# Reshaping a minibinder for an NYN domain-containing protein

The starting design is an 85-residue helical minibinder that rests its second and third helices against an NYN domain-containing protein from Halobacteriales. None of the binders here has been made or tested, so every structure and binding effect is a prediction.

Target: MLDRRQMVFIDGQNIFYSAKDYFGEEVRIDLPRLIDHFAIGDLKETYFFDSHLRDQDKSGFYNFLRENGFVVESSTTRYRDHGPEAVGIDVGISTEMVGRAHMDEYDEALLYSADTDFIPAMEHVQEHVGKDVAVVQFEDDVRERMEDAADRFITLDDEVEDFVYDFPER

Starting design: NELIEKVKEKIENVPEKDDTIKLMKAISLKLLEKTEDYIKSGKISKELYKKLADGIKFLFKVYMPEEYDEIKELLDELEKLFDNQ

This is the structural model for those sequences.
């Protein structure tokens, strides 16, 4: 399985929120290094999906990701609508995961999210296209339904600490 | 293209009976939009079209079977436009 073709699909809001909860504060994660750490097969593509408030400027961060080979899909969300978070992020990730599976571009998807809204797309890829789906997330953020749906679960706990940026003191 | 708009309309009219069907309908529409974008940009091939269309057809066969035959017919008709390549 060392030649297994892998694609990474990152739910940016979900992972950064979970990381904030895990560390007790907002942190900056070295995503390129983190992805390379867990994608031990033949990594074909990395998708990063994110949303941000209209007054946030994440263009520098997104450009950094693109320079590191990430396909970045971003959208603006309206925070004041009682938190319509990433409108369309679930559909965006699900579309690429399902579409790339049907195009036979990977053997295993690594989904960086614990959002159970992805379960129908995961099950479709597994049952009808014959591809594996791994979930990458912190243990405390993974519900039983999501753990049961995944072919394997990669825990971020402990390991992610080596990939958190620390401003110059470290 | 008139065929793509017919497909879009058919997808959009699928009843959203539950959250799974709602998701699969949305995926189908997005795959069609990607197909349209590839066509308009000249980056489409018959093989790429067939892969995208087969994905859409499969989603209908499994999740929206009442609409499958019509979607398949429209997508197959659109595929014929590549036969002179």
């Amino acid at each position: 399985m060392l030649d297994r073709r892998q694609m990474v699909f990152i739910d940016g809001q979900n992972i950064f929120y979970s990381a904030k909860d895990y560390f007790g504060e907002e942190v900056r994660i070295d995503l390129p290094r983190l992805i390379d750490h867990f994608a031990i097969g033949d990594l074909k593509e990395t998708y990063f999906f994110d949303s941000h408030l209209r007054d946030q400027d994440k263009s520098g961060f997104y450009n950094f990701l693109r320079e590191n080979g990430f396909v970045v899909e971003s959208s603006t969300t309206r925070y004041r609508d009682h938190g319509p978070e990433a409108v369309g992020i679930d559909v965006g990730i699900s579309t690429e995961m399902v579409g790339r599976a049907h195009m036979d571009e990977y053997d295993e998807a690594l989904l960086y999210s614990a959002d159970t809204d992805f379960i129908p797309a995961m099950e479709h890829v597994q049952e009808h296209v014959g591809k594996d789906v791994a979930v990458v997330q912190f243990e405390d953020d993974v519900r039983e339904r999501m753990e049961d749906a995944a072919d394997r679960f990669i825990t971020l706990d402990d390991e992610v600490e080596d990939f958190v940026y620390d401003f110059p003191e470290r | 293209n008139e065929l793509i708009e017919k497909v879009k309309e058919k997808i959009e009219n699928v009843p959203e009976k539950d959250d799974t069907i709602k998701l699969m309908k949305a995926i189908s529409l997005k795959l069609l939009e990607k197909t349209e974008d590839y066509i308009k940009s000249g980056k489409i091939s018959k093989e790429l079209y067939k892969k995208l269309a087969d994905g859409i057809k499969f989603l209908f066969k499994v999740y929206m079977p009442e609409e499958y035959d019509e979607i398949k017919e429209l997508l197959d008709e659109l595929e014929k436009l590549f036969d002179n390549q």

On binder helix 2, T20, L23 and M24 gather around target P120, while I27 lies against target S94, T95 and V98. Binder K34 forms a salt bridge with target E96. On helix 3, K51 and L52 meet target M103, and F58, L59, V62 and Y63 cover a patch formed by target H102, H124 and H128.

Each variant places substitutions in the incumbent, the best binder so far.

## 1. I4→V, K30→G and L48→K

Problem: If we introduce I4→V, K30→G and L48→K, should we expect the binder to improve?

Solution: Yes, improvement is expected, and this variant becomes the incumbent. Glycine gives up the packing of binder K30 against target V91 and T95, only grazing target Y79 and T95. Binder K48 settles against target M103, which leucine hardly reaches, while position 4 stays off the interface. Shedding a lysine from a fairly nonpolar patch may help, as may the new packing.

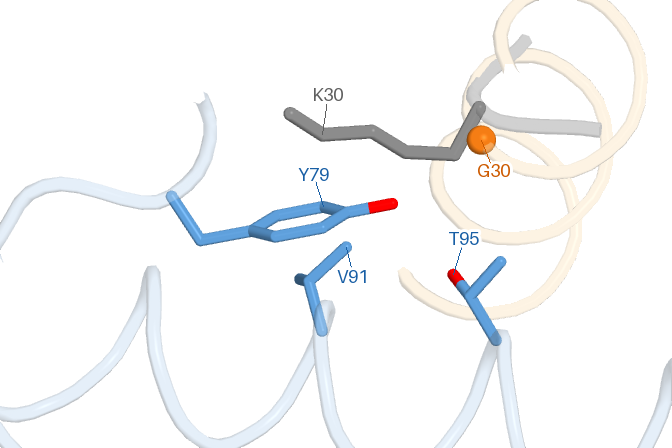
K30→G near target Y79, V91 and T95, with the old side chain gray, the new residue orange and target residues blue. In every panel, a dashed line is a polar contact in that particular model; the text counts only contacts that most of the models share.

## 2. V62→K and N84→S

Problem: With V62→K and N84→S, would the binder hold the target more firmly?

Solution: No, it is predicted to hold far less firmly. Binder V62 rests on target H128, a contact that lysine loses, and position 84 has no lasting contact either way. The binder shifts, trading contacts with target P120 and T95 for others with V98, G99 and M103. A compact nonpolar side chain may suit position 62 better.

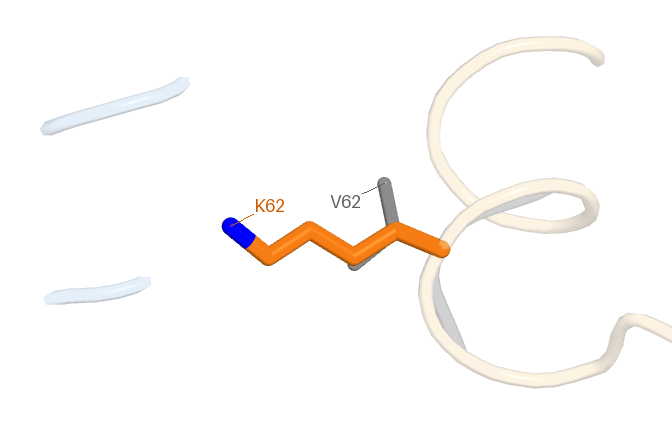
V62→K, with the old binder laid onto the new pose and no target residue close enough to draw.

## 3. L29→I and T35→S

Problem: True or false: L29→I with T35→S strengthens binding.

Solution: False; predicted binding is essentially unchanged, and the incumbent stays. Both substitutions are conservative, and neither helix 2 position steadily touches the target. A salt bridge appears between binder K48 and target E105 without evident net benefit.

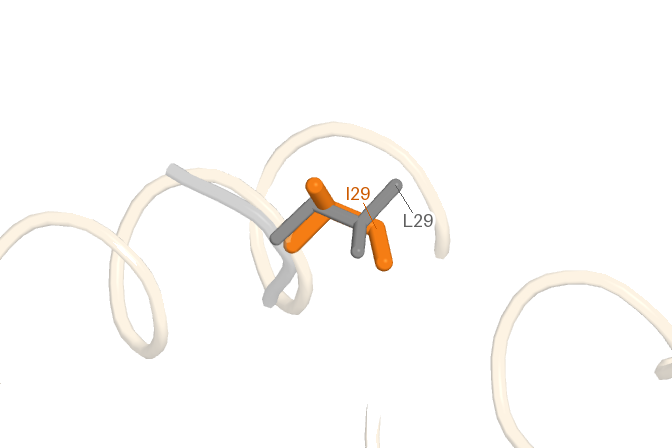
L29→I, with no target residue close enough to draw.

## 4. D37→A and L52→I

Problem: True or false: D37→A with L52→I makes a weaker binder.

Solution: False; computed binding barely shifts, and neither is kept. Alanine loses a glancing contact with target R78. Isoleucine preserves leucine's nonpolar packing against target M103, which may explain the tolerance, although binder K48 slips off that methionine.

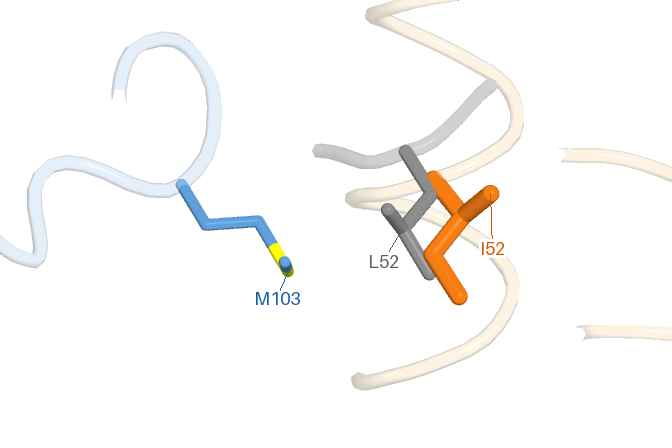
L52→I beside target M103.

## 5. L31→F and L59→Q

Problem: Do L31→F and L59→Q do anything to binding at all?

Solution: Yes, they greatly weaken predicted binding. In the incumbent, L31 meets target T95 and L59 meets target H124, but the variant cannot be placed reliably. A poorly fitting ring or the loss of a nonpolar contact could be responsible.

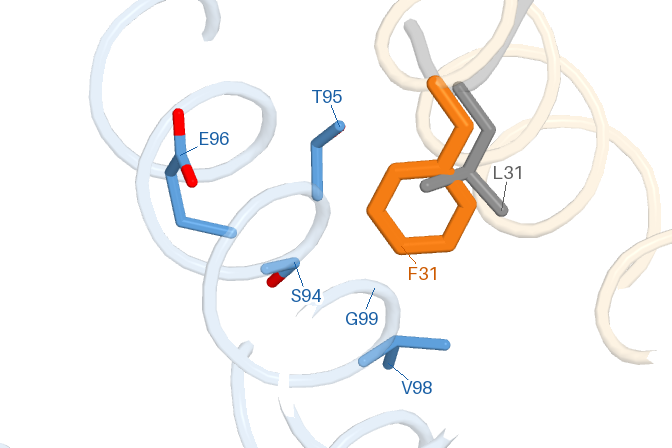
L31→F laid onto the earlier pose, near target T95, V98 and G99.

## 6. I27→W, L31→Y and G55→L

Problem: Should we expect improvement from I27→W, L31→Y and G55→L?

Solution: No, expect a steep decline. Binder I27 and L31 already lie against the target helix bearing T95, and binder G55 skims target H102. All three residues grow, so crowding is plausible, though there is no dependable pose to confirm it.

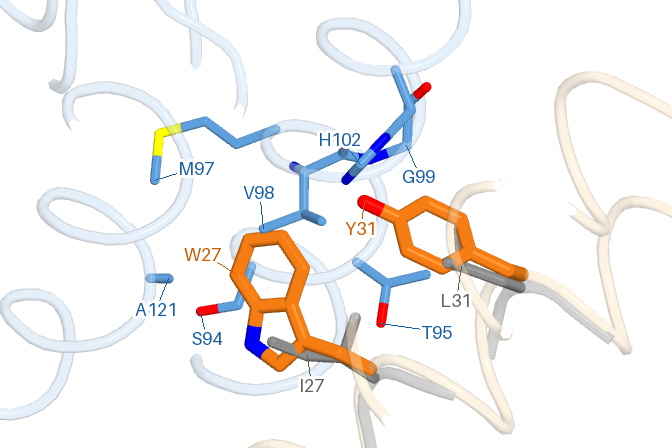
I27→W and L31→Y laid onto the earlier pose, near target S94, T95, V98 and G99.

## 7. F58→N and L59→Y

Problem: Would a binder carrying F58→N and L59→Y grip more firmly?

Solution: No, its modelled grip is much looser. Binder F58 spans target H102, H124 and H128, whereas asparagine keeps only H128, adding a hydrogen bond to it. Tyrosine still meets target H124, but the pose moves and binder I27 loses target T95 and V98. The new polar bond apparently cannot repay the lost packing.

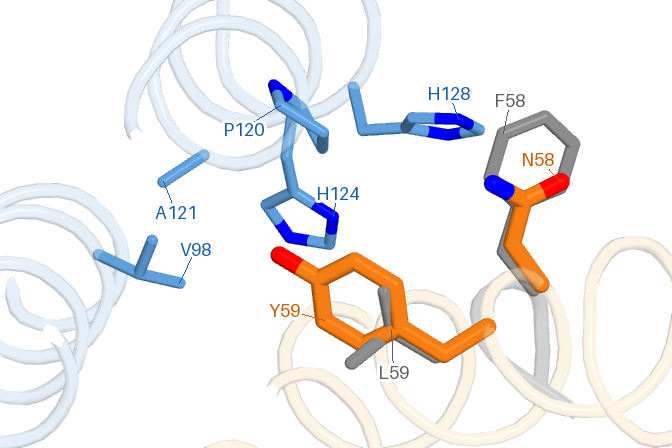
F58→N and L59→Y near target V98, H124 and H128, with the old binder laid onto the new pose.

## 8. E33→F and K51→Y

Problem: True or false: E33→F with K51→Y tightens binding.

Solution: False; predicted binding gets far weaker. Binder E33 brushes the oppositely charged target R78, while phenylalanine finds no steady partner. Tyrosine retains lysine's contact with target M103, but binder K48 loses its own. These modest changes do not explain so large a drop.

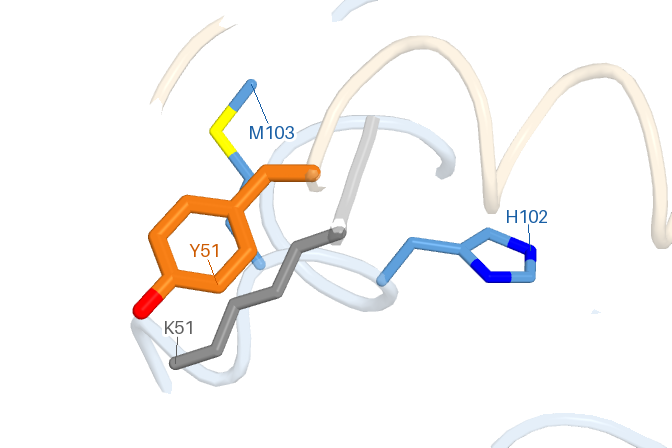
K51→Y beside target H102 and M103.

## 9. E2→S and F58→V

Problem: True or false: E2→S with F58→V weakens the binder.

Solution: False, it is predicted to be stronger, and both substitutions carry forward. Binder position 2 stays off the interface. Valine keeps the packing against target H102 but gives up H124 and H128, and binder L31 loosens from target T95. Lost contacts hardly explain a gain, but the aromatic ring appears dispensable.

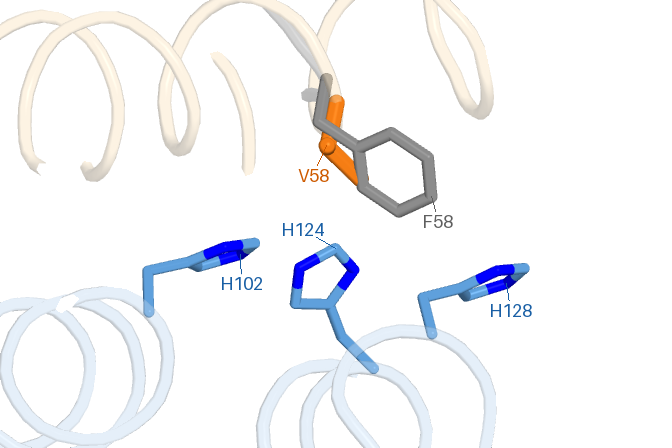
F58→V beside target H102, H124 and H128.

## 10. M24→K, L31→Y and Y38→G

Problem: Do M24→K, L31→Y and Y38→G affect binding at all?

Solution: Yes, computed binding falls sharply, and no trustworthy pose emerges. Lysine puts a charge where binder M24 meets the nonpolar target P120. Tyrosine adds bulk where binder L31 grazes target T95 and G99, and glycine removes a ring near target R100 while possibly loosening helix 2. Any of these could contribute.

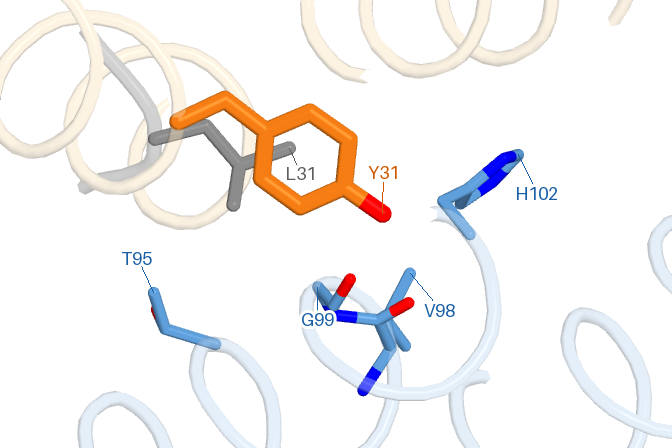
L31→Y near target T95, V98, G99 and H102.

## 11. K34→S and L52→F

Problem: If we introduce K34→S and L52→F, should the binder improve?

Solution: No, expect a decline. Serine escapes the like charge of target R100 but forfeits the salt bridge to target E96. Phenylalanine, like leucine, rests on target M103, so the missing bridge is the likelier cause, though it is not tested alone.

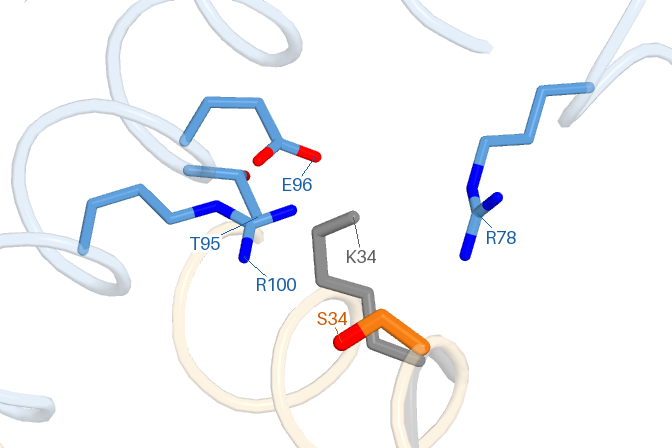
K34→S near target R78, T95, E96 and R100.

## 12. G55→K and L59→Q

Problem: With G55→K and L59→Q, would the binder hold on more firmly?

Solution: No, far less firmly in the prediction, which leaves its placement uncertain. Lysine adds length and charge near target H102, and glutamine replaces the leucine against target H124. L59→Q also appears in variant 5, which casts suspicion on it without isolating it.

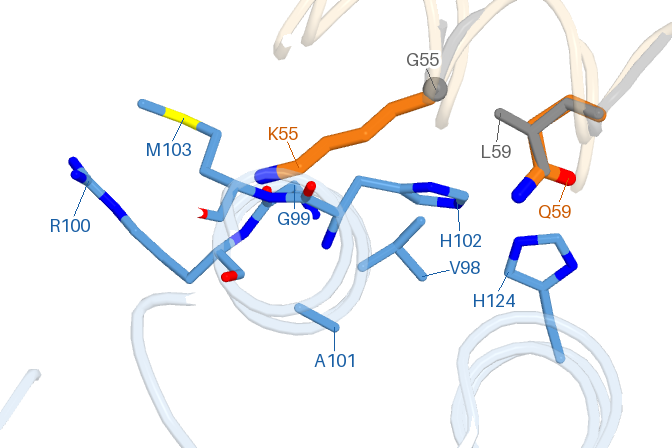
G55→K and L59→Q laid onto the earlier pose, near target V98, H102, M103 and H124.

## 13. A26→P and L59→M

Problem: True or false: A26→P with L59→M strengthens binding.

Solution: False; modelled binding is much weaker. Methionine keeps leucine's contact with target H124, but the pose shifts, and proline only brushes target V91, where alanine sits snugly. Proline lacks the backbone hydrogen that helices rely on and may distort helix 2.

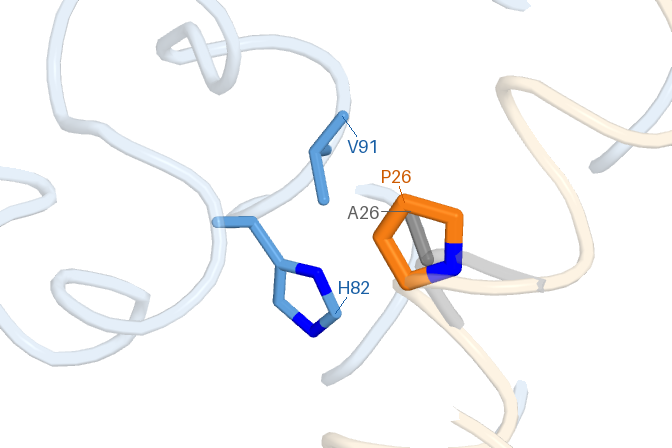
A26→P near target H82 and V91.

## 14. L31→V and Y63→Q

Problem: True or false: L31→V with Y63→Q makes a weaker binder.

Solution: True, it is predicted to be far weaker, with no reliable pose. Binder Y63 both leans on and hydrogen-bonds to target H124, a double role that glutamine may not fill. Valine, replacing a leucine that skims target T95 and G99, is also less suited to a helix.

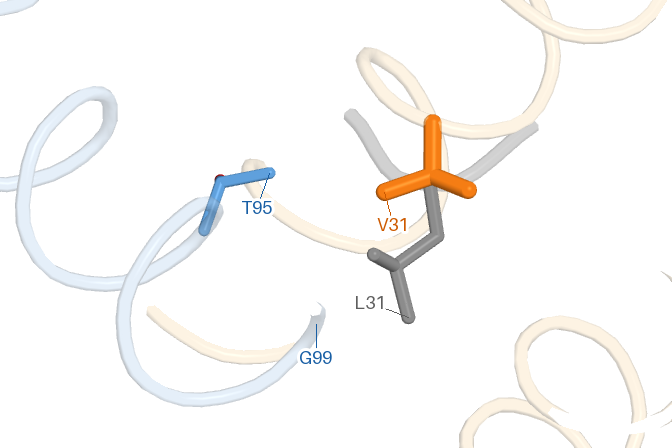
L31→V laid onto the earlier pose, near target T95 and G99.

## 15. L29→I and L74→A

Problem: Do L29→I and L74→A do anything to binding?

Solution: Yes, they strengthen predicted binding, and both are kept. Neither position steadily touches the target, yet binder T20, L23 and M24 gain packing on target P120, A121 and H124, respectively. Binder K34 also no longer sits close to target R100. Since variant 3 includes L29→I and changes little, L74→A in helix 4 may be adjusting how the helices settle.

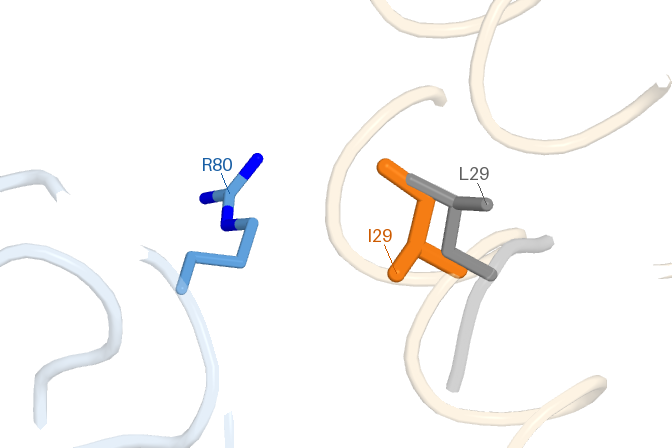
L29→I near target R80.

## What this target wants

Variant 15 is the best design, with a confidently modelled interface and far better predicted binding than the start. It carries E2→S, I4→V, L29→I, K30→G, L48→K, F58→V and L74→A.

Final design: NSLVEKVKEKIENVPEKDDTIKLMKAISIGLLEKTEDYIKSGKISKEKYKKLADGIKVLFKVYMPEEYDEIKEALDELEKLFDNQ

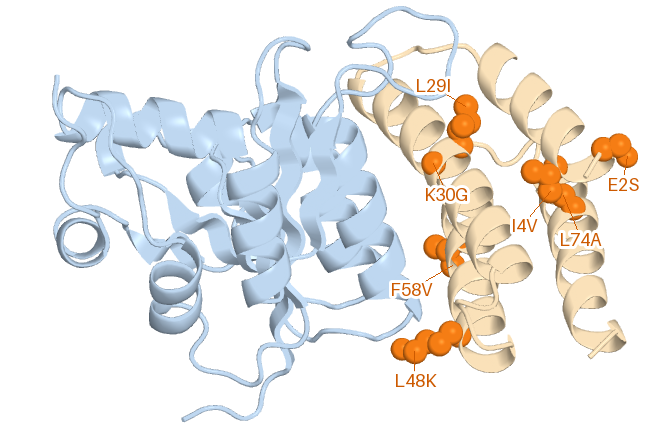
The final complex, with the target pale blue, the binder pale orange and side chains that differ from the start as orange spheres.

On binder helix 2, the predictions favor mostly nonpolar packing: T20, L23 and M24 around target P120, A26 on target V91, and I27 and L31 beside target T95. Polar contacts complete the interface. Binder K34 pairs with target E96, binder Y38 hydrogen-bonds to target R100, and binder K48 reaches target E105 and the M103 backbone.

On helix 3, they favor K51 and an aliphatic residue at 52 against target M103. The target's histidines are best matched by nonpolar V58, L59 and V62, together with the hydrogen-bonding ring of Y63.

The predictions disfavor added bulk at binder positions 27 and 55, lysine at 24 or 62, proline at 26, aromatic rings at 33 and 51 together, and replacing L31, K34, L59 or Y63. Because every variant combines substitutions, each preference for a single position remains an inference.